The target is a glutaredoxin domain-containing protein from Archaea.

Target sequence: MRSTGSSRAASVMARTSSMATSESGRRHGTRRTRPLSRVREYLESADTDFLFFSQTVCPYCTLATRTLEAHGLSYTEVNLDRHEGLREAVVAETKHRTVPILFDLRGEEPVFVGGSDHLLDYL

Starting minibinder sequence: MSKEELIKRLKKLAKKMLPGEDGEAFAESLEQQYKELGEDEFYKLAMENLEDYEEALKEAEKKRKKRR

Backbone model:
Amino acid sequence: MRSTGSSRAASVMARTSSMATSESGRRHGTRRTRPLSRVREYLESADTDFLFFSQTVCPYCTLATRTLEAHGLSYTEVNLDRHEGLREAVVAETKHRTVPILFDLRGEEPVFVGGSDHLLDYL
Amino acid sequence: MSKEELIKRLKKLAKKMLPGEDGEAFAESLEQQYKELGEDEFYKLAMENLEDYEEALKEAEKKRKKRR
Repeated sequence: MRSTGSSRAASVMARTSSMATSESGRRHGTRRTRPLSRVREYLESADTDFLFFSQTVCPYCTLATRTLEAHGLSYTEVNLDRHEGLREAVVAETKHRTVPILFDLRGEEPVFVGGSDHLLDYL
Repeated sequence: MSKEELIKRLKKLAKKMLPGEDGEAFAESLEQQYKELGEDEFYKLAMENLEDYEEALKEAEKKRKKRR
């Protein structure tokens, strides 16, 4: 709501778009009682039905996406190979090393589903 | 290993793990990633992934008489 940017196109270089007034990015319906990890940051910022962690060579990730698409569900893929240190963080938090590592984001809190075989049973 | 050999091994992996149309979709996904990453980066990442699968297979052989 509050923004110094809009009135500022006049005196300060910065701006800009009048939309800069909004405090965006908050979902307001969620309360966190635990520290945000790197994993939670991805889960909280995704706006799709599911999120899964993948890697570059991941045959069962292909199975997972085809399953989700067949159910009309959207998903966010986060490739562990493209984010330094993320694989270790995901393994430490989930105790699962094999990709895909899937989460259902449709509810208030993320639900750890597991791998592609678990997804088939889950749906 | 050479990039040509890597491609062959990735295709063998796909056939072992994903029969039919799923294997073809996997191969298309790899080609798309190759285009996005470029040859050198794709090769590096794919090599690392393949080594991880080979390590996992060695562990499974140690437990071959069990499930898992």

Every structure and effect described here comes from computational prediction, not measurement.

## Design 1

Lysine in place of the binder's Ala25, with leucine in place of Asn49, appeared highly detrimental to predicted binding. Ala25 had rested against target Arg66, while Asn49 had hydrogen-bonded to target Asp81 and the backbone of Thr56 and Val57. Leucine's side chain cannot form those bonds, and lysine may have repelled the arginine, but no reliable complex emerged to check either idea.

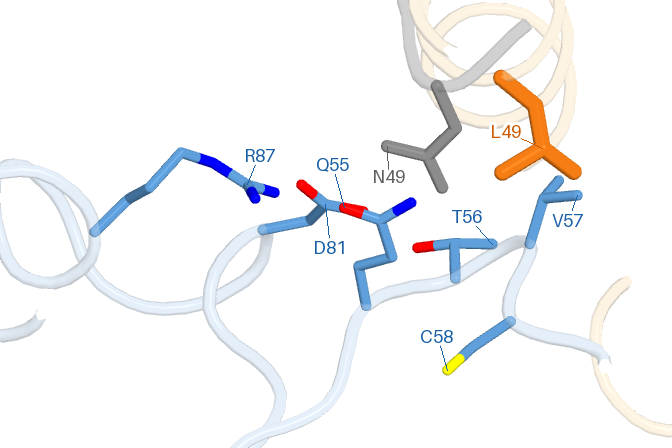
Leucine (orange) in place of Asn49 (gray), overlaid on the earlier pose beside target Thr56, Val57 and Asp81 (blue). Only one of the repeated predictions is pictured each time, with dashes for its possible hydrogen bonds; only those that persist from model to model count as bonds in the text.

## Design 2

Once leucine stood in place of Ala25 and aspartate in place of Leu37, the starting binder was predicted to bind more loosely. The original residues had touched target Arg66 and Arg82, respectively. Position 25 may have little room for a long side chain, though the variant's placement was too uncertain to tell.

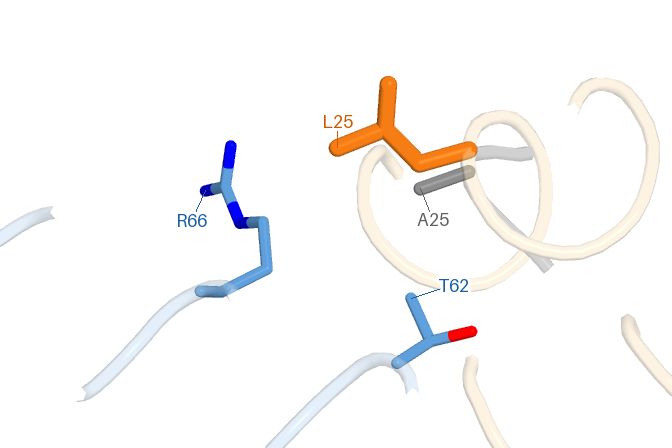
Leucine in place of Ala25, near target Thr62 and Arg66.

## Design 3

With aspartate in place of Ser29, asparagine in place of Tyr53 and histidine in place of Ala60, predicted recognition of the target was better. Asn53 kept tyrosine's hydrogen bond to the target's Val57 backbone and added one to Gln55. His60 reached target Tyr60 and Asp117, where the short alanine had made no lasting contact, while Asp29 only grazed the target. The new contacts plausibly helped, and all three replacements were carried forward.

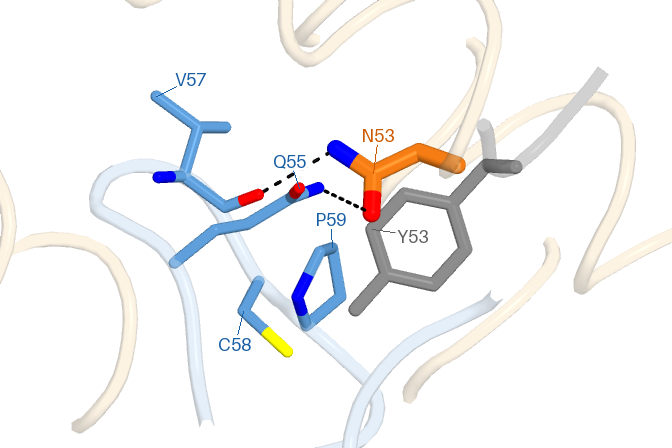
Asparagine in place of Tyr53, with the old binder overlaid on the new pose, near target Gln55 and Val57.

## Design 4

For predicted binding, leucine in place of Phe42, valine in place of Asn49 and arginine in place of Glu59 were together very harmful. Phe42 had touched target Val57, and Glu59 had hydrogen-bonded to target Thr98. No dependable complex emerged, but valine, like leucine, lacks the amide behind Asn49's side-chain hydrogen bonds.

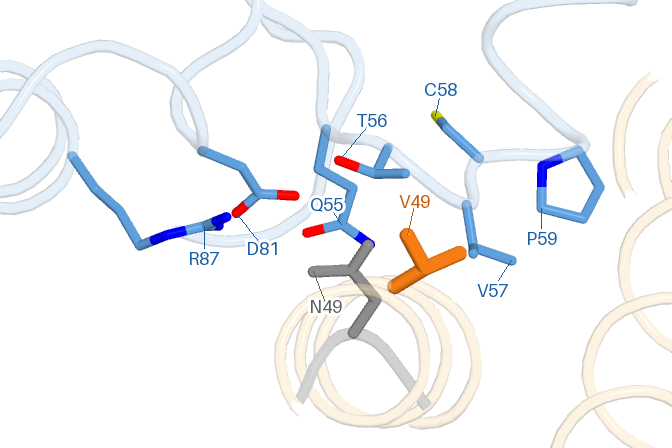
Valine in place of Asn49, overlaid on the earlier pose beside target Thr56, Val57 and Asp81.

## Design 5

Against the running best, isoleucine in place of Asp22 with alanine in place of Glu36 won on predicted binding. Salt bridges to target Arg66 and Arg82 disappeared, but Ile22 nestled against target Thr62, Leu63 and Arg66. Covering this partly nonpolar patch may have been worth more than the ion pairs, which compete with water. Both replacements were kept.

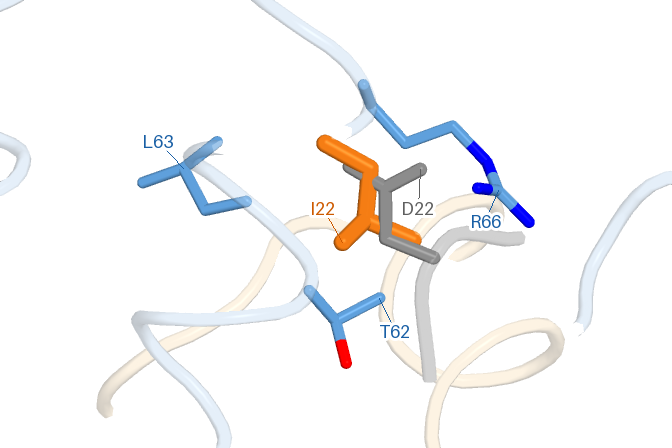
Isoleucine in place of Asp22, near target Thr62, Leu63 and Arg66.

## Design 6

Glycine in place of Ile22, with tyrosine in place of Ala56, appeared strongly detrimental to modelled binding. Glycine removed the newly gained packing side chain and tends to destabilize helices. Ala56 had fitted against target Tyr60 and Thr98, where a large ring might not fit. Without a trustworthy pose, both explanations remained tentative.

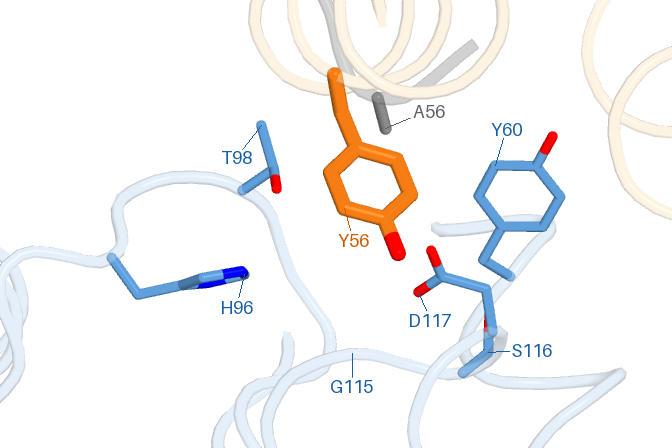
Tyrosine in place of Ala56, overlaid on the earlier pose beside target Tyr60 and Thr98.

## Design 7

Once it took valine in place of Leu45, valine in place of Ala46 and histidine in place of Asn49, the binder was expected to bind far more loosely. Leu45 had lain against target Thr56 and Asp81, both also partners of Asn49, while Ala46 had only brushed target Val57. The variant could not be placed reliably. Disturbing that cluster, or weakening the third helix with two branched valines, could account for the loss.

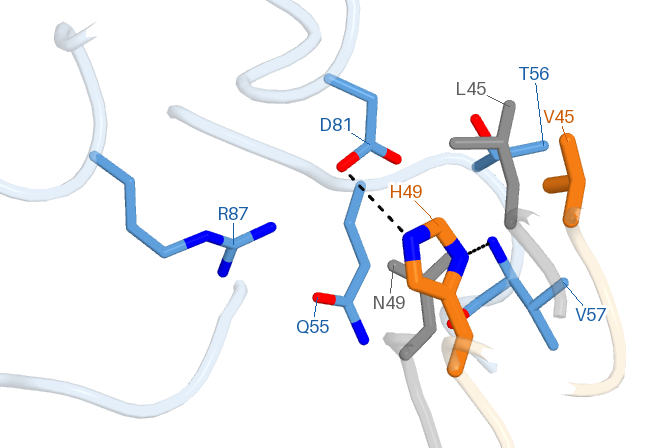
Histidine in place of Asn49 and valine in place of Leu45, near target Thr56 and Asp81.

## Design 8

In the variant with leucine in place of Met17 and tyrosine in place of Asn49, computed recognition was much poorer. The binder shifted, and Leu17 retained methionine's contact with target Tyr60 but not Pro59. Tyr49 lay against target Val57 and Pro59 with none of asparagine's hydrogen bonds, suggesting that packing was a poor substitute for them.

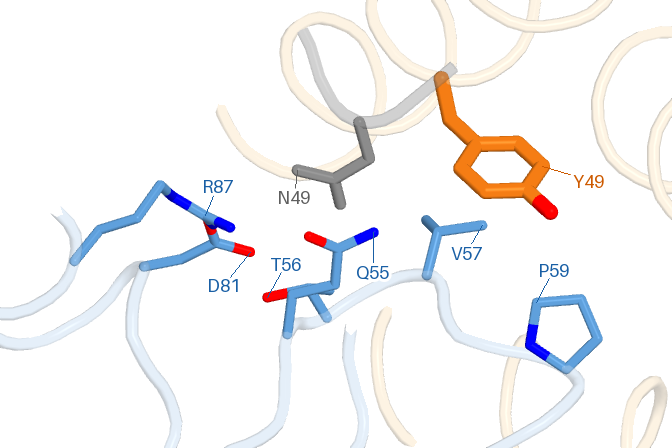
Tyrosine in place of Asn49, near target Val57, Pro59 and Asp81.

## Design 9

For expected binding, alanine in place of Leu18 with proline in place of Ala46 was very harmful. Leu18 had reached from a loop to target Pro59, which alanine may be too short to do. Ala46 had hardly touched the target, but proline lacks a backbone amide hydrogen and may have distorted the helix carrying Asn49. No credible pose was available to distinguish these possibilities.

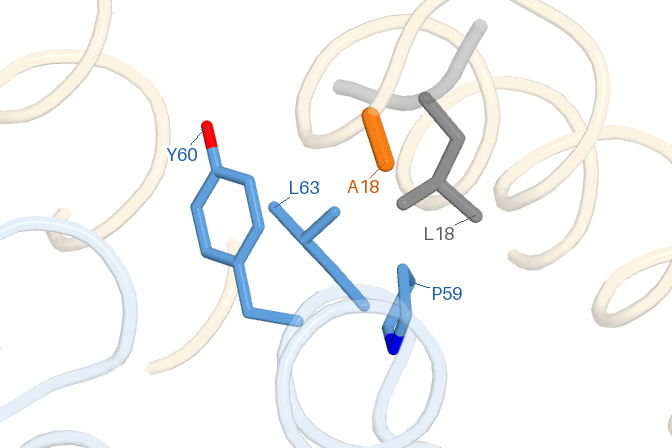
Alanine in place of Leu18, overlaid on the earlier pose beside target Pro59, Tyr60 and Leu63.

## Design 10

Against the running best, leucine in place of Met17, valine in place of Phe42 and tryptophan in place of His60 lost heavily on predicted binding. Position 17 let go of target Pro59 and Tyr60, and Val42 scarcely reached target Val57. Trp60 still touched target Tyr60 and Asp117 but lacked histidine's hydrogen bond. Even the unchanged Asn49 lost bonds, suggesting that the disturbance spread.

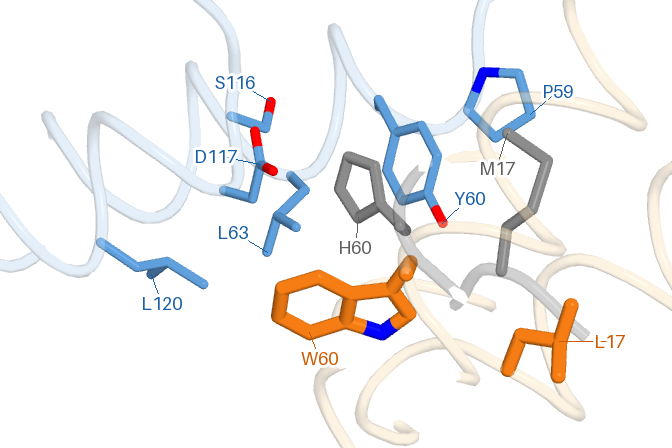
Tryptophan in place of His60 and leucine in place of Met17, near target Pro59, Tyr60 and Asp117.

## Design 11

Asparagine in place of Asp29, alanine in place of Glu55 and leucine in place of Lys63 appeared inconsequential for predicted binding. Salt bridges to target Arg8 and Asp117 vanished, and position 55 drew back from target Thr98. Perhaps in compensation, His60 gained a hydrogen bond to target Asp117, and binder Arg67 paired with target Asp121. The running best stayed unchanged.

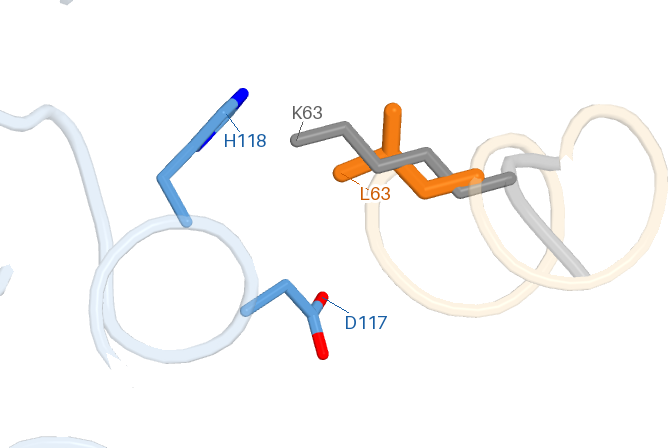
Leucine in place of Lys63, near target Asp117 and His118.

## Design 12

Once serine was adopted in place of Phe42 and histidine in place of Asn49, the binder was modelled as binding more loosely. Ser42 lost the ring's contact with target Val57. His49 still hydrogen-bonded to target Asp81 but no longer to the backbone of Thr56 and Val57. Those backbone bonds may explain why every design replacing Asn49 fared worse, although none replaced it alone.

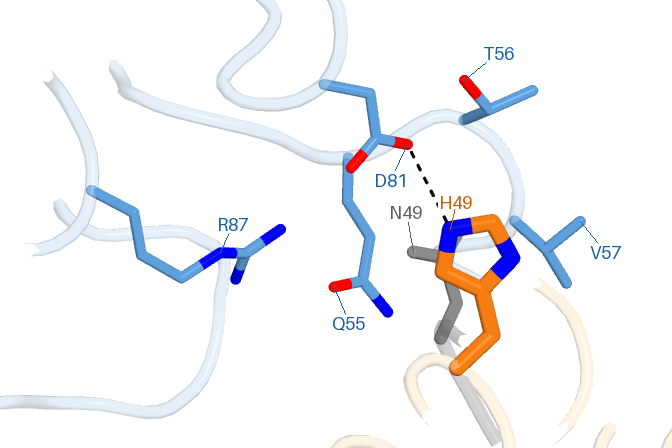
Histidine in place of Asn49, near target Thr56, Val57 and Asp81.

## Design 13

With isoleucine in place of Phe26 and leucine in place of His60, predicted recognition was far poorer. Phe26 had spanned target Val57, Cys58, Pro59 and Thr62, a surface isoleucine probably could not cover. Leucine also could not reproduce histidine's hydrogen bond to target Tyr60. The new contacts were too uncertain to interpret.

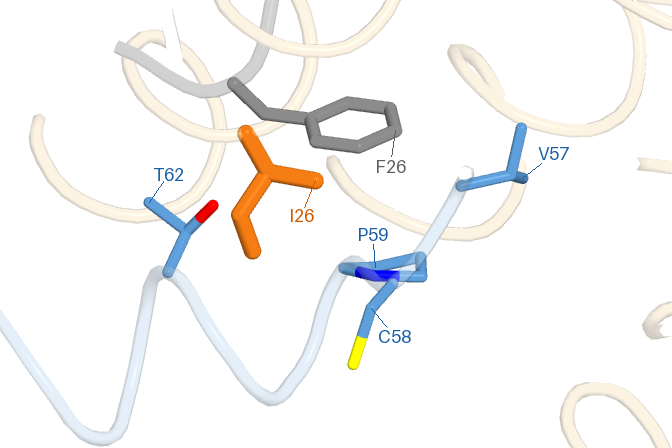
Isoleucine in place of Phe26, near target Val57, Cys58, Pro59 and Thr62.

## Design 14

For computed binding, glutamate in place of Lys12 with arginine in place of Lys63 was beneficial. Position 12 made no lasting target contact before or after. Arg63 preserved the salt bridge to target Asp117 and lay against Asp117 and His118, though lysine's hydrogen bond to the latter was gone. Binder His60 also gained a bond to target Asp117. Arginine's broad, flat charged group may have suited this surface, and both replacements were carried forward.

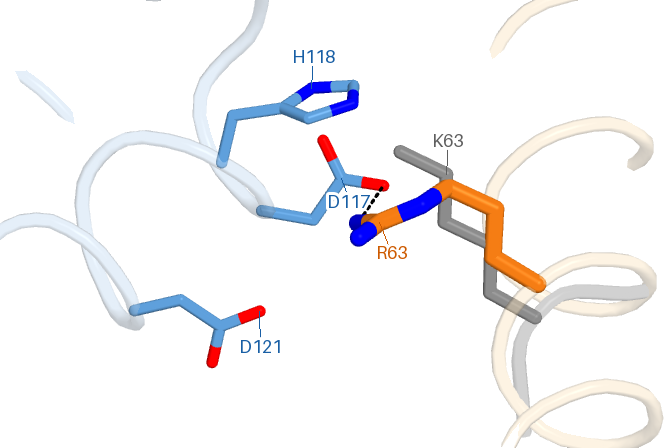
Arginine in place of Lys63, near target Asp117, His118 and Asp121.

## Design 15

Against the running best, lysine in place of Met17 with phenylalanine in place of Arg63 lost by a wide margin on predicted binding. Lys17 only skimmed target Tyr60 and missed Pro59, plausibly because a charge suited that nonpolar patch poorly. Phe63 touched target Asp117, His118 and Asp121 but offered no salt bridge, and His60 lost its bond to target Tyr60.

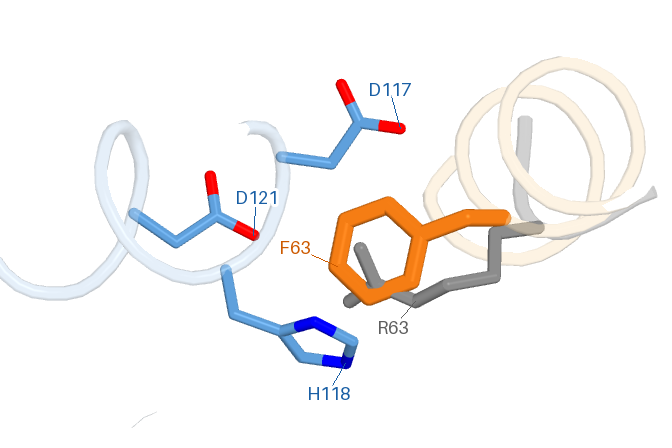
Phenylalanine in place of Arg63, near target Asp117, His118 and Asp121.

## Design 16

Phenylalanine in place of both Leu45 and Asn53 appeared highly detrimental to modelled binding. Phe45 kept leucine's partners, target Thr56 and Asp81. Phe53 touched target Pro59 but gave up the hydrogen bonds to Gln55 and the Val57 backbone. That loss offered one explanation, and the added bulk may also have displaced Phe42, Asp52 and Glu55, which each lost a target contact.

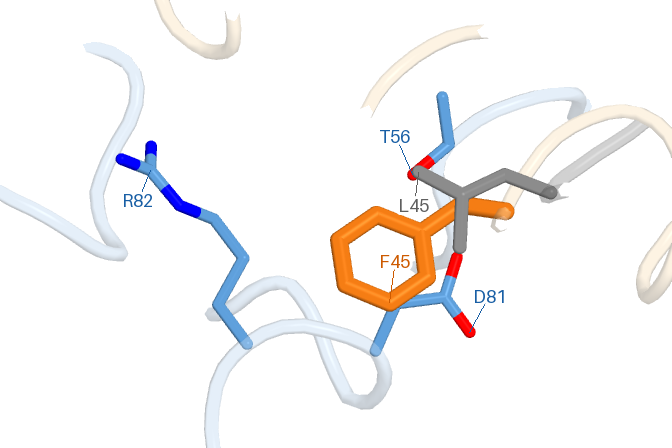
Phenylalanine in place of Leu45, near target Thr56, Asp81 and Arg82.

## Design 17

Once it carried glutamine in place of Ile22 and lysine in place of both Leu45 and His60, the binder was predicted to bind more loosely. Gln22 retained only target Leu63, while Lys45 kept leucine's partners. Lys60 touched target Tyr60 but lost the hydrogen bonds to it and to Asp117. Thinner contact at positions 22 and 60 probably contributed.

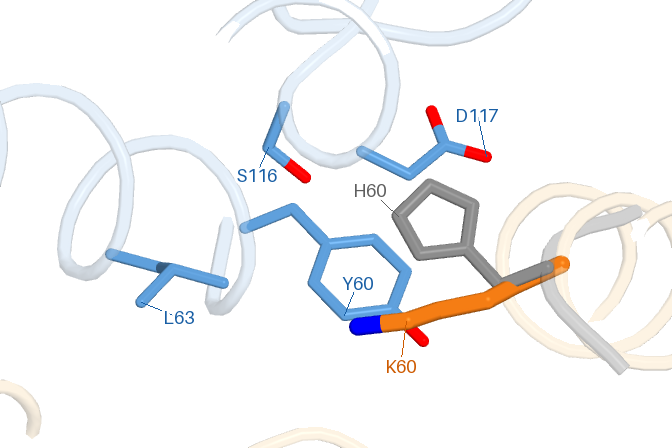
Lysine in place of His60, near target Tyr60, Ser116 and Asp117.

## Design 18

In the variant with proline in place of Glu51 and arginine in place of Asp52, predicted recognition was better. Asp52 had formed a salt bridge with target Arg87 and a hydrogen bond to the target's Val99 backbone. Arg52 instead lay against that arginine despite their like charges, and Pro51 sat within a helix without lasting target contact. Glu55 gained a salt bridge to target Arg97, but the contacts did not readily explain the improvement. Both replacements were kept.

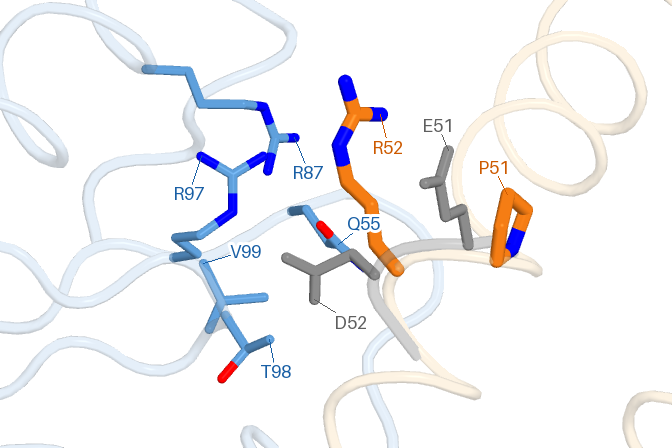
Arginine in place of Asp52 and proline in place of Glu51, with target Arg87, Arg97 and Val99.

## The final binder

Design 18 was the best overall, with predicted binding far better than at the start.

Final sequence: MSKEELIKRLKELAKKMLPGEIGEAFAEDLEQQYKALGEDEFYKLAMENLPRNEEALKEHEKRRKKRR

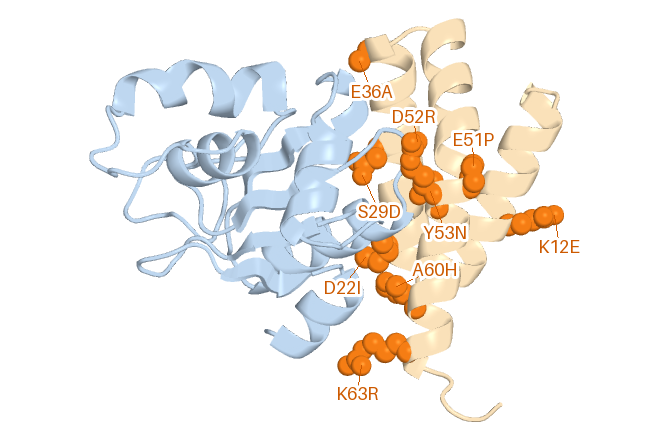
The whole final complex, with the target pale blue, the binder pale orange and side chains that differ from the start as orange spheres.

## What this target wants

The predictions favored small polar side chains facing the target's Gln55 to Val57 loop. Binder Asn49 and Asn53 hydrogen-bonded to its backbone, and also to target Asp81 and Gln55, respectively. Around them, nonpolar packing was favored: Phe26 and Phe42 on target Val57, Leu45 on target Thr56, Met17 and Leu18 on target Pro59, and Ile22 on target Thr62 and Leu63. Further along the third helix, the preferred designs had a small Ala56, a His60 that both touched and hydrogen-bonded to target Tyr60, and an Arg63 that paired with target Asp117 or, in the final complex, Asp121.

Because replacements always came in groups, each positional preference remained an inference. The predictions argued most consistently against replacing Asn49, and also against changing Met17 or His60, shrinking the nonpolar contact residues, or adding bulk at positions 25, 53 and 56. Individual salt bridges seemed more expendable than the hydrogen bonds to the target's loop and the packing around them.